# Nanobody substitutions against a Rhodospirillales KOW domain-containing protein

Target, the KOW domain-containing protein: MITAASFRVGDRVTVHSGQSGPQAIATVERFTHDKRCMVLSDGTEWRADGRRQWGFRGSFYKGPVVEPIAEGDEDHVSKRRGIGALRKFADGLTMDSPLSGEALRRILDAVDREKAAVGGESATNT

Starting nanobody, numbered sequentially along the chain: EVQLVESGGGVVQPGGSLRLSCVASRILFLIQDIAWYRQTPGNQRDWLATILDDDTLNYADSVKGRFTVSRDNAKNTVYLQMNSLRPEDTALYYCRDLLYDYWGQGTLVTVSS

In silico complex, binder last:
């Protein structure tokens, strides 16, 4: 038997989206309906155990859930947001951009430096 | 450290409109998941509206239809457009970053004749 989470106002929580893992960080703002429902700081409403979002249509196994914030959740959500921000930045670039060709080149150099760092501490620079 | 900065508050007559802005104190901090709150003296902050990084919008019933949240990615700014203002909308208005739990210092909105 899986024990449902117990939440309190002020708790920081992670919203998990289906099979994708941590999607967002929020705070429990208040409870409604004799504490059967909870409202998060993102404006969404849930059963108090976090197992079903109000108004969600779909199977229990495919729906989003709320869990207590866990180690690594902030980093996971931050990575998801960073990936989205980089895609939006790239998709928005046109010749009207105030970024010079030199500035864009420096951005690409930073990308290369980060990729080399992931490749390991022993990577040789030339 | 990062702080959010609200602006655009002021005094307005009932039925009037105001547009609030939320920016980060550091130019490279991307504003993504932002909520608006308001607070009257002696009370807790009340959630009003949220805009997520994918532009999903949620509003409290008390402001739905009157308040609109929007984002300008070029300016890294989130806005709260407040229309049909009422005296009960008088409050200190805050924006909050939901991921890192950063708050602004607030901007005062006064609705009075």

All structures and binding effects were predicted by computation, not measured.

## D53Y

The predicted binding verdict for D53Y was an improvement, and this mutant became the parent sequence. In the binder's CDR2, Asp53 had lain against the target's helical Arg81 and formed a salt bridge with it. Tyr53 kept the contact without the charge pairing. An aromatic ring can stack on arginine's flat guanidinium group, which may have outweighed the lost bridge.

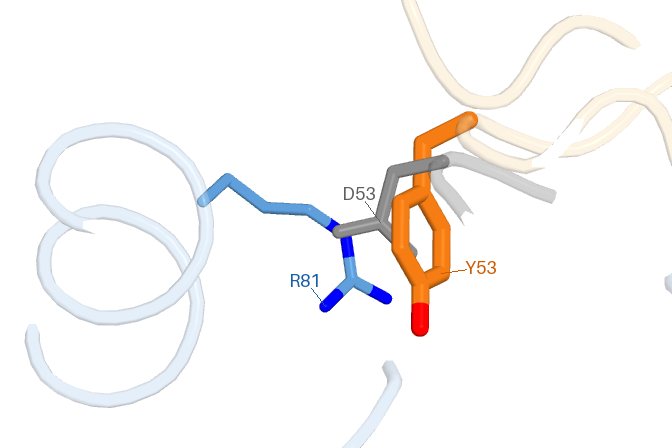
D53Y beside target Arg81, with the old side chain gray, the new one orange and target residues blue. Here and below, any dashes link polar atoms that lie close in one sampled model; the discussion ignores those that don't recur across predictions.

## Y53E

Variant Y53E had lower predicted affinity than the parent sequence and was dropped. Like the tyrosine, the binder's Glu53 rested against target Arg81, but it made no salt bridge despite its charge. It probably gave up the ring's broad surface for little in return.

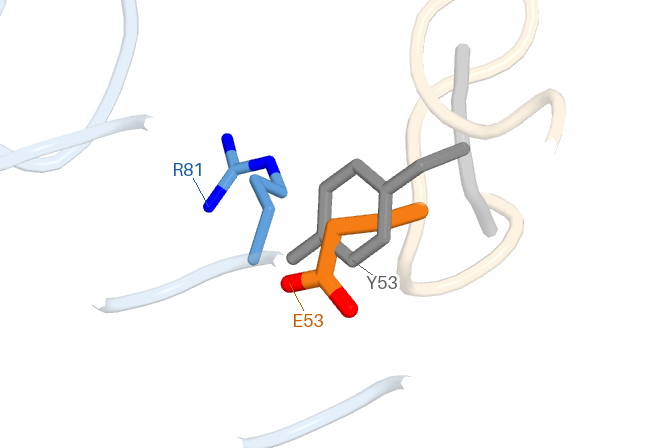
Y53E with target Arg81.

## A35N

The modelled affinity of the A35N mutant came out ahead, making it the new parent sequence. Ala35 in CDR1 had only grazed the target's loop residue Ser41, whereas Asn35 reached it and hydrogen-bonded to its backbone. Elsewhere, the binder's Ile31 gained contact and a backbone hydrogen bond with target Arg81, so the benefit may not have been purely local.

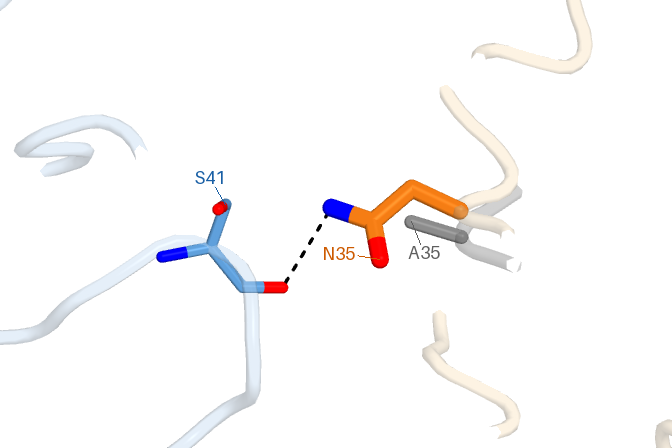
A35N with target Ser41.

## L30F, I31L and N35A

Three CDR1 substitutions were made together: L30F, I31L and N35A. The result was a predicted improvement, and the mutant became the parent sequence. Binder residue 30 still only brushed target Ala85, and Leu31 held target Arg81 as Ile31 had. Returning to Ala35 removed the hydrogen bond to target Ser41, so that bond was dispensable here. The contacts did not explain the gain, and no single substitution could be credited.

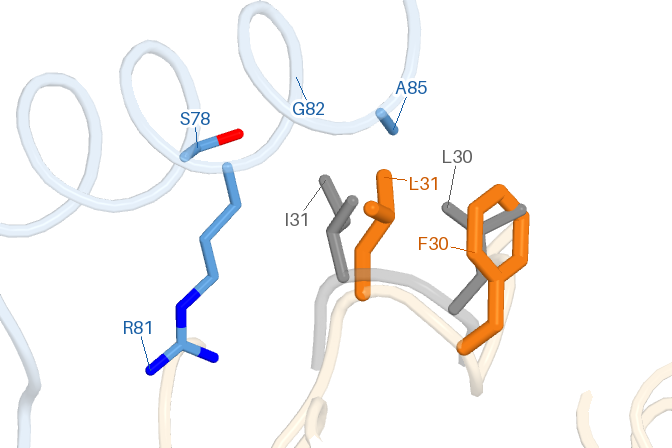
I31L and L30F with target Ser78, Arg81, Gly82 and Ala85.

## D33Q

For D33Q, the verdict was much worse predicted binding, and the parent sequence was kept. Asp33 in CDR1 had formed a salt bridge with target Arg81, which neutral glutamine cannot do. The mutant could not be placed reliably on the target, suggesting that this charge pair anchored the complex.

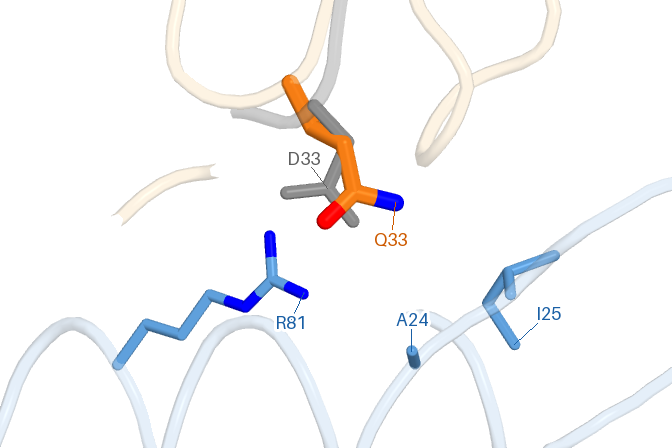
D33Q laid onto the earlier design's pose, with target Ala24, Ile25 and Arg81.

## L31P, T50F and N58S

The variant with L31P, T50F and N58S had far lower predicted affinity and was discarded. The binder's Leu31 had made a backbone hydrogen bond to target Arg81, while Thr50 and Asn58 in CDR2 had bonded to the backbone of target Ser41 and Asp42, respectively. No dependable binding arrangement emerged. Proline restricts the backbone, phenylalanine lacks a hydroxyl and serine has a shorter reach, so any of the three could have contributed.

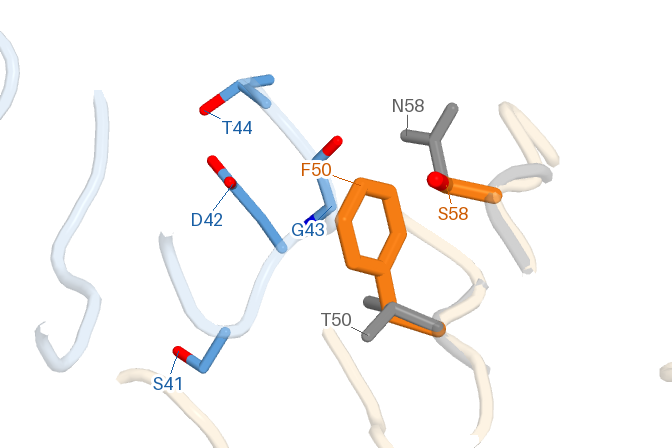
T50F and N58S laid onto the earlier design's pose, with target Ser41, Asp42, Gly43 and Thr44.

## D33G, L99K and D101S

Set against the parent sequence, the D33G, L99K and D101S mutant fell far behind in computed affinity and was not kept. Its placement on the target was uncertain. Gly33 could not replace the salt bridge to target Arg81. In CDR3, lysine put a charge where Leu99 had nestled among target Ile25, Glu74, Val77 and Ser78, and serine removed the acid next to target Arg12. These effects could not be separated.

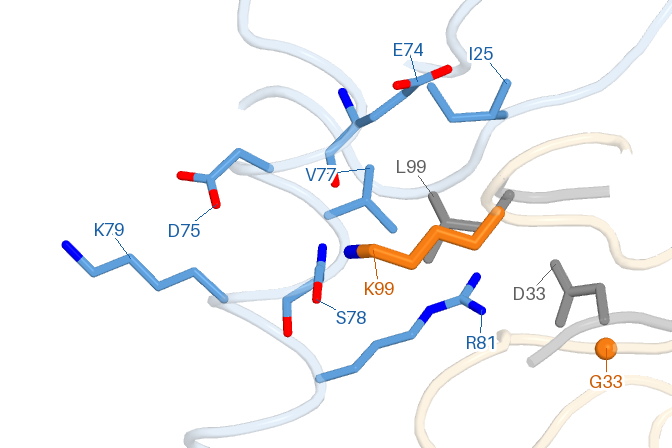
L99K and D33G laid onto the earlier design's pose, with target residues including Ile25, Val77 and Arg81.

## F29L

The substitution F29L left predicted binding about the same, and the parent sequence was retained. Neither phenylalanine nor leucine at this CDR1 position touched the target consistently, which fitted the neutral result.

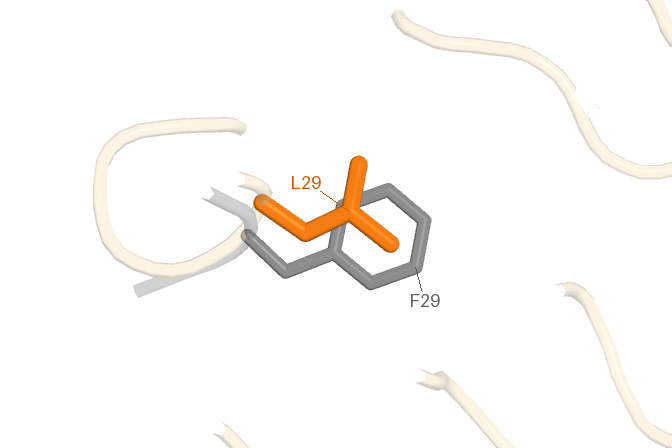
F29L, with no target residue close enough to draw.

## D101E

With D101E, predicted binding held steady, so the parent sequence stayed. The binder's Asp101 had rested against Arg12 on a target strand. The longer Glu101 kept that contact and added a salt bridge. The extra pairing brought no evident benefit, perhaps because it was offset by the cost of ordering a more flexible side chain.

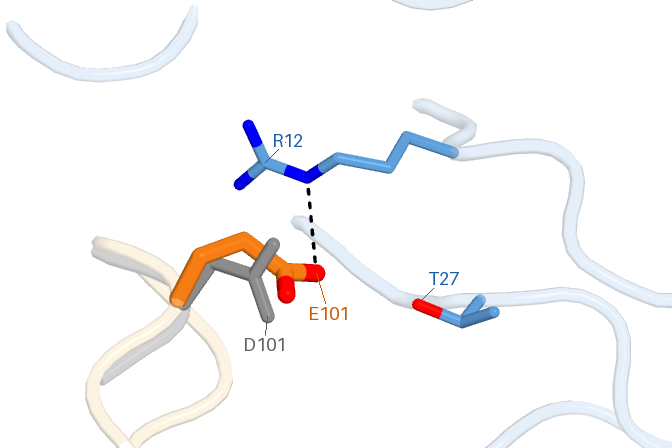
D101E with target Arg12 and Thr27.

## F29L, I34V and L57R

The variant combining F29L, I34V and L57R had similar predicted affinity and did not replace the parent sequence. Binder positions 29 and 34 in CDR1 and 57 in CDR2 made no lasting target contact before or after. That probably explained why even a new charge was tolerated.

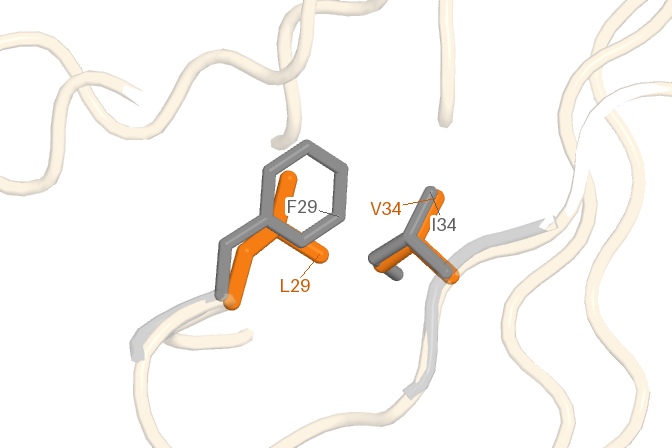
F29L and I34V, with no target residue close enough to draw.

## T50I, R96W and L98V

The expected affinity of the T50I, R96W and L98V mutant came out far behind, and it was set aside. In CDR3, Arg96 had hydrogen-bonded to target Thr27 and paired with target Glu29. The binder's Thr50 and Leu98 had engaged the target's Ser41–Asp42 loop. The mutant bound differently in the model, with Ile50 on target Gln19 and Tyr61, Trp96 on target Phe56, and Val98 on target Ser17 and Pro64. Losing polar anchors plausibly caused the move.

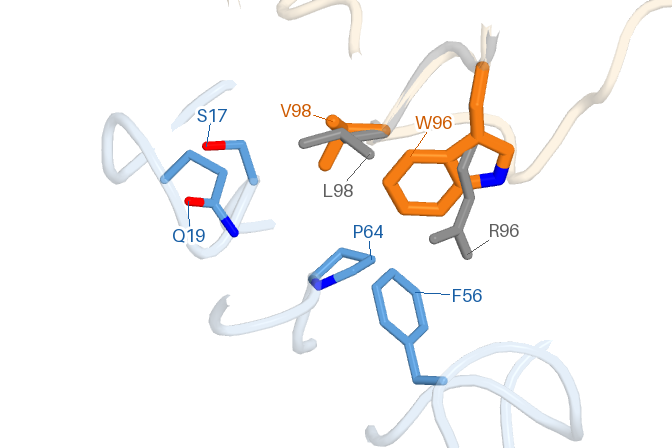
L98V and R96W, with the old binder laid onto the new pose, beside target Ser17, Gln19, Phe56 and Pro64.

## L98Q

Introducing L98Q brought a decline in predicted binding, and the parent sequence stood. The binder's Leu98 had covered target Ser41 and Asp42. Gln98 kept the backbone hydrogen bond to target Arg12 and added a hydrogen bond to Ser41, but left Asp42. The salt bridge between binder Arg96 and target Glu29 also disappeared. The new bond apparently did not repay these losses.

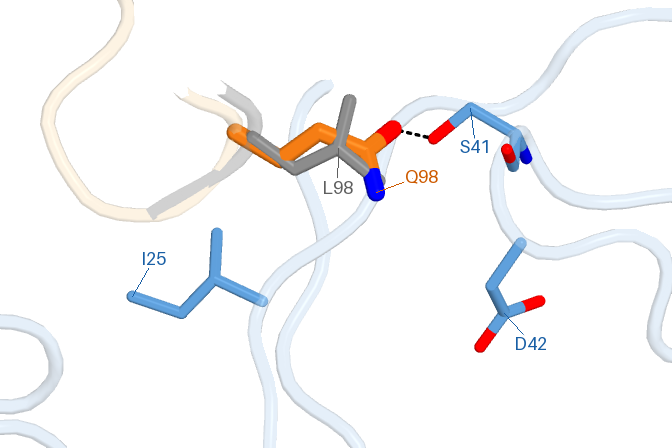
L98Q with target Ile25, Ser41 and Asp42.

## D33A

The verdict on D33A was a large drop in predicted binding, and the mutant was rejected. The binder's Ala33 lost the salt bridge to target Arg81 and made no stable contact in its place. Since both a small side chain and the polar glutamine fared badly, the negative charge was probably what mattered.

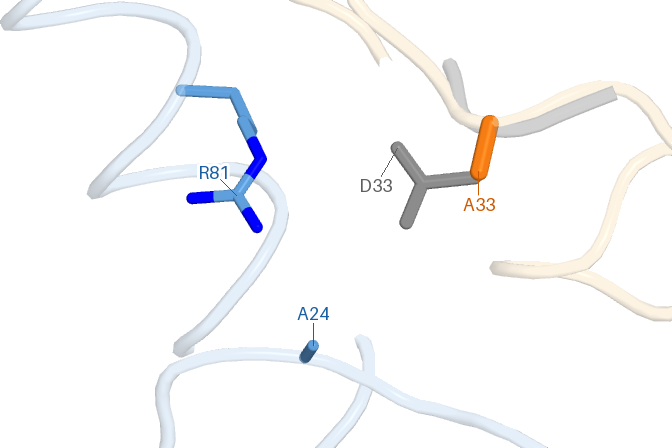
D33A with target Ala24 and Arg81.

## L31E, Y53L and Y100A

The L31E, Y53L and Y100A variant had much lower modelled affinity and was not carried forward. The binder's Glu31 lost the backbone hydrogen bond to target Arg81 and scarcely reached that residue, despite their opposite charges. Leu53 still touched Arg81 but offered no ring. In CDR3, Ala100 lost the hydrogen bond from Tyr100 to target Ser78. All three altered the grip on the target's helix, so the blame could not be assigned to one.

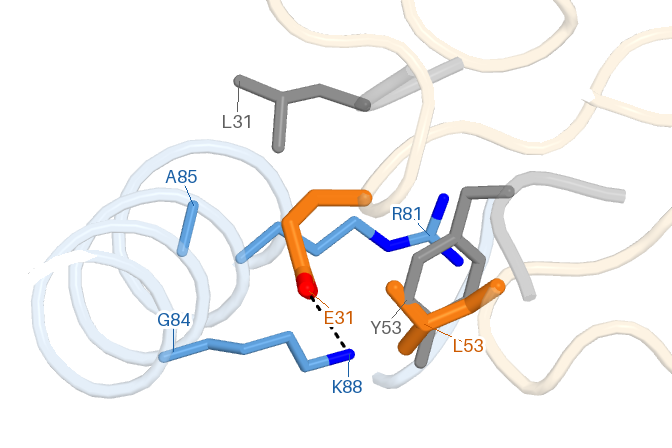
L31E and Y53L with target Arg81, Gly84, Ala85 and Lys88.

## L31N, R96Y and D101E

In predicted affinity, the L31N, R96Y and D101E mutant trailed far behind the parent sequence, which was kept. The binder shifted: Asn31 hydrogen-bonded to target Gln23 and Arg80, Glu101 paired with target Arg52, and Tyr96 found no regular partner. D101E had been neutral alone, which pointed toward the other two substitutions, plausibly the loss of Arg96's bonds to target Thr27 and Glu29.

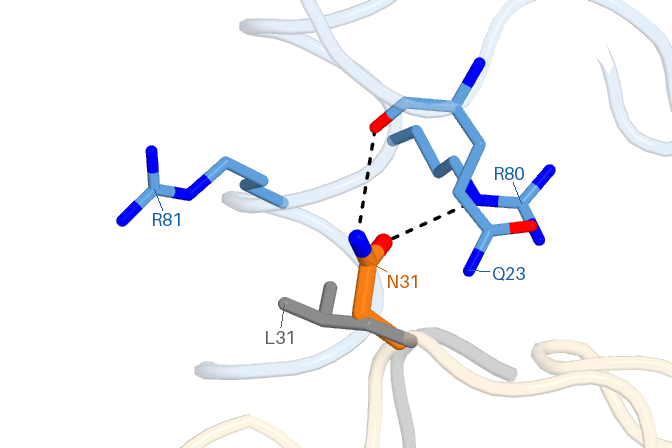
L31N, with the old binder laid onto the new pose, beside target Gln23, Arg80 and Arg81.

## Y53I

The substitution Y53I caused a steep decline in predicted binding and was dropped. Ile53 still lay against target Arg81, but the binder's Leu31 lost both its contact and its backbone hydrogen bond there, while binder Gln32 engaged the arginine instead. A branched aliphatic side chain apparently could not stand in for the flat ring.

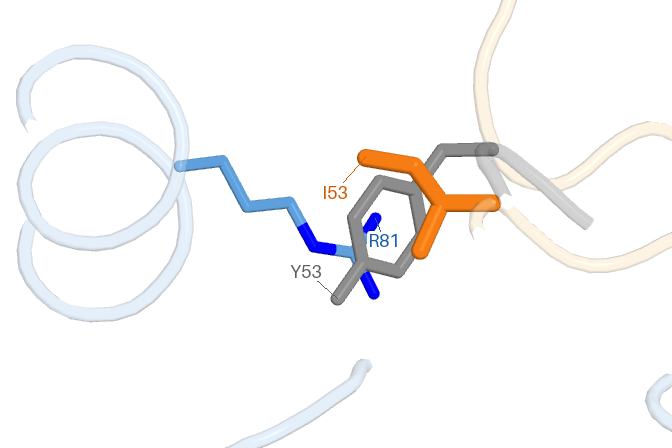
Y53I with target Arg81.

## R96I

Predicted binding worsened sharply with R96I, and the parent sequence was retained. The binder's Ile96 could make neither the hydrogen bond to target Thr27 nor the salt bridge to target Glu29, and the binder settled in a different position. Arg96 had sat close to the like-charged target Arg12, but its polar bonds evidently outweighed any repulsion.

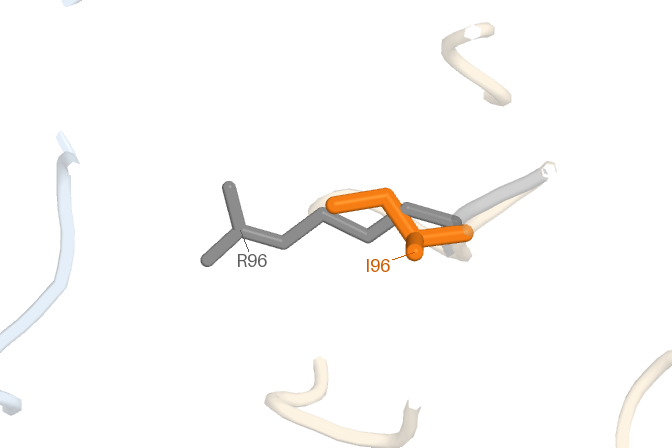
R96I, with the old binder laid onto the new pose and no target residue close enough to draw.

## D101W

Variant D101W had far lower computed affinity and was discarded. Trp101 still touched target Arg12, but neighboring CDR3 contacts were lost: Arg96's salt bridge to target Glu29, Leu99's contact with target Glu74 and Tyr100's hydrogen bond to target Ser78. The bulky ring probably disturbed the loop, where glutamate had been tolerated.

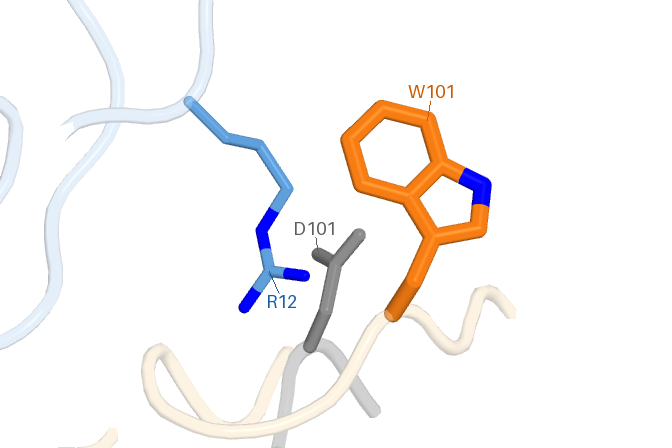
D101W with target Arg12.

## L52D

The predicted affinity of the L52D mutant came out far behind, leaving the parent sequence in place. Leu52 in CDR2 had leaned on target Asp42, and Asp52 lost that contact. Repulsion between the two carboxylates was a likely cause. A new salt bridge between binder Asp101 and target Arg12 did not compensate.

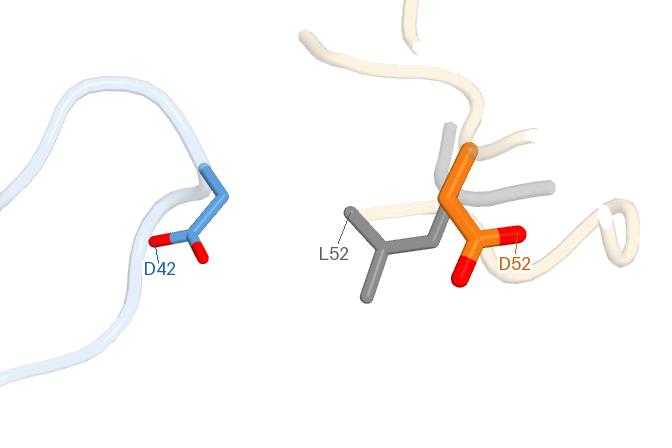
L52D with target Asp42.

## Final design

The best design carried L30F, I31L and D53Y. It was predicted to bind far better than the starting nanobody, with a confidently modelled interface.

Final sequence: EVQLVESGGGVVQPGGSLRLSCVASRILFFLQDIAWYRQTPGNQRDWLATILYDDTLNYADSVKGRFTVSRDNAKNTVYLQMNSLRPEDTALYYCRDLLYDYWGQGTLVTVSS

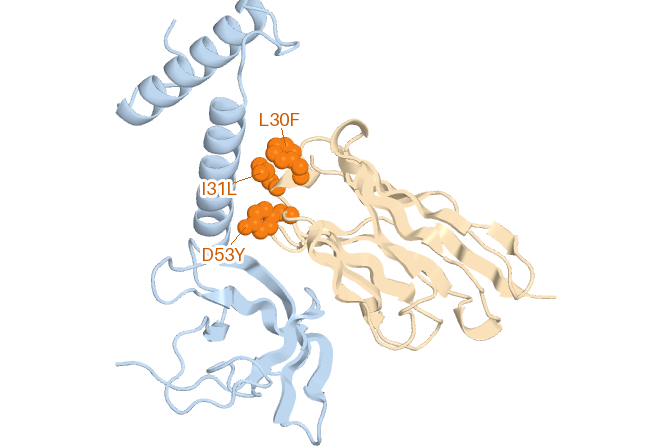
The final complex, with the target pale blue, the binder pale orange and side chains that differ from the start as orange spheres.

## What the predictions favored

Around target Arg81, the predictions favored an aspartate at binder position 33, a tyrosine at 53 and a leucine at 31 with its backbone hydrogen bond intact. On the same helical surface, the binder's hydrophobic Leu99 met target Val77 and the neighboring strand's Ile25, while Tyr100 bonded to target Ser78. Those two binder residues were changed only in combinations.

At target Thr27 and Glu29, the models favored binder Arg96, supported by framework Tyr37. The target's Ser41–Asp42 loop was best served by leucines at binder positions 52 and 98, alongside hydrogen bonds to its backbone from binder Trp47, Thr50 and Asn58. Beside target Arg12, either aspartate or glutamate suited binder position 101. Binder positions 29, 34 and 57 tolerated the substitutions tried.

The predictions argued against removing the charge at binder position 33 or 96, replacing the ring at 53, placing an acid at 52 or adding tryptophan's bulk at 101. An extra hydrogen bond or salt bridge did not by itself ensure better predicted binding.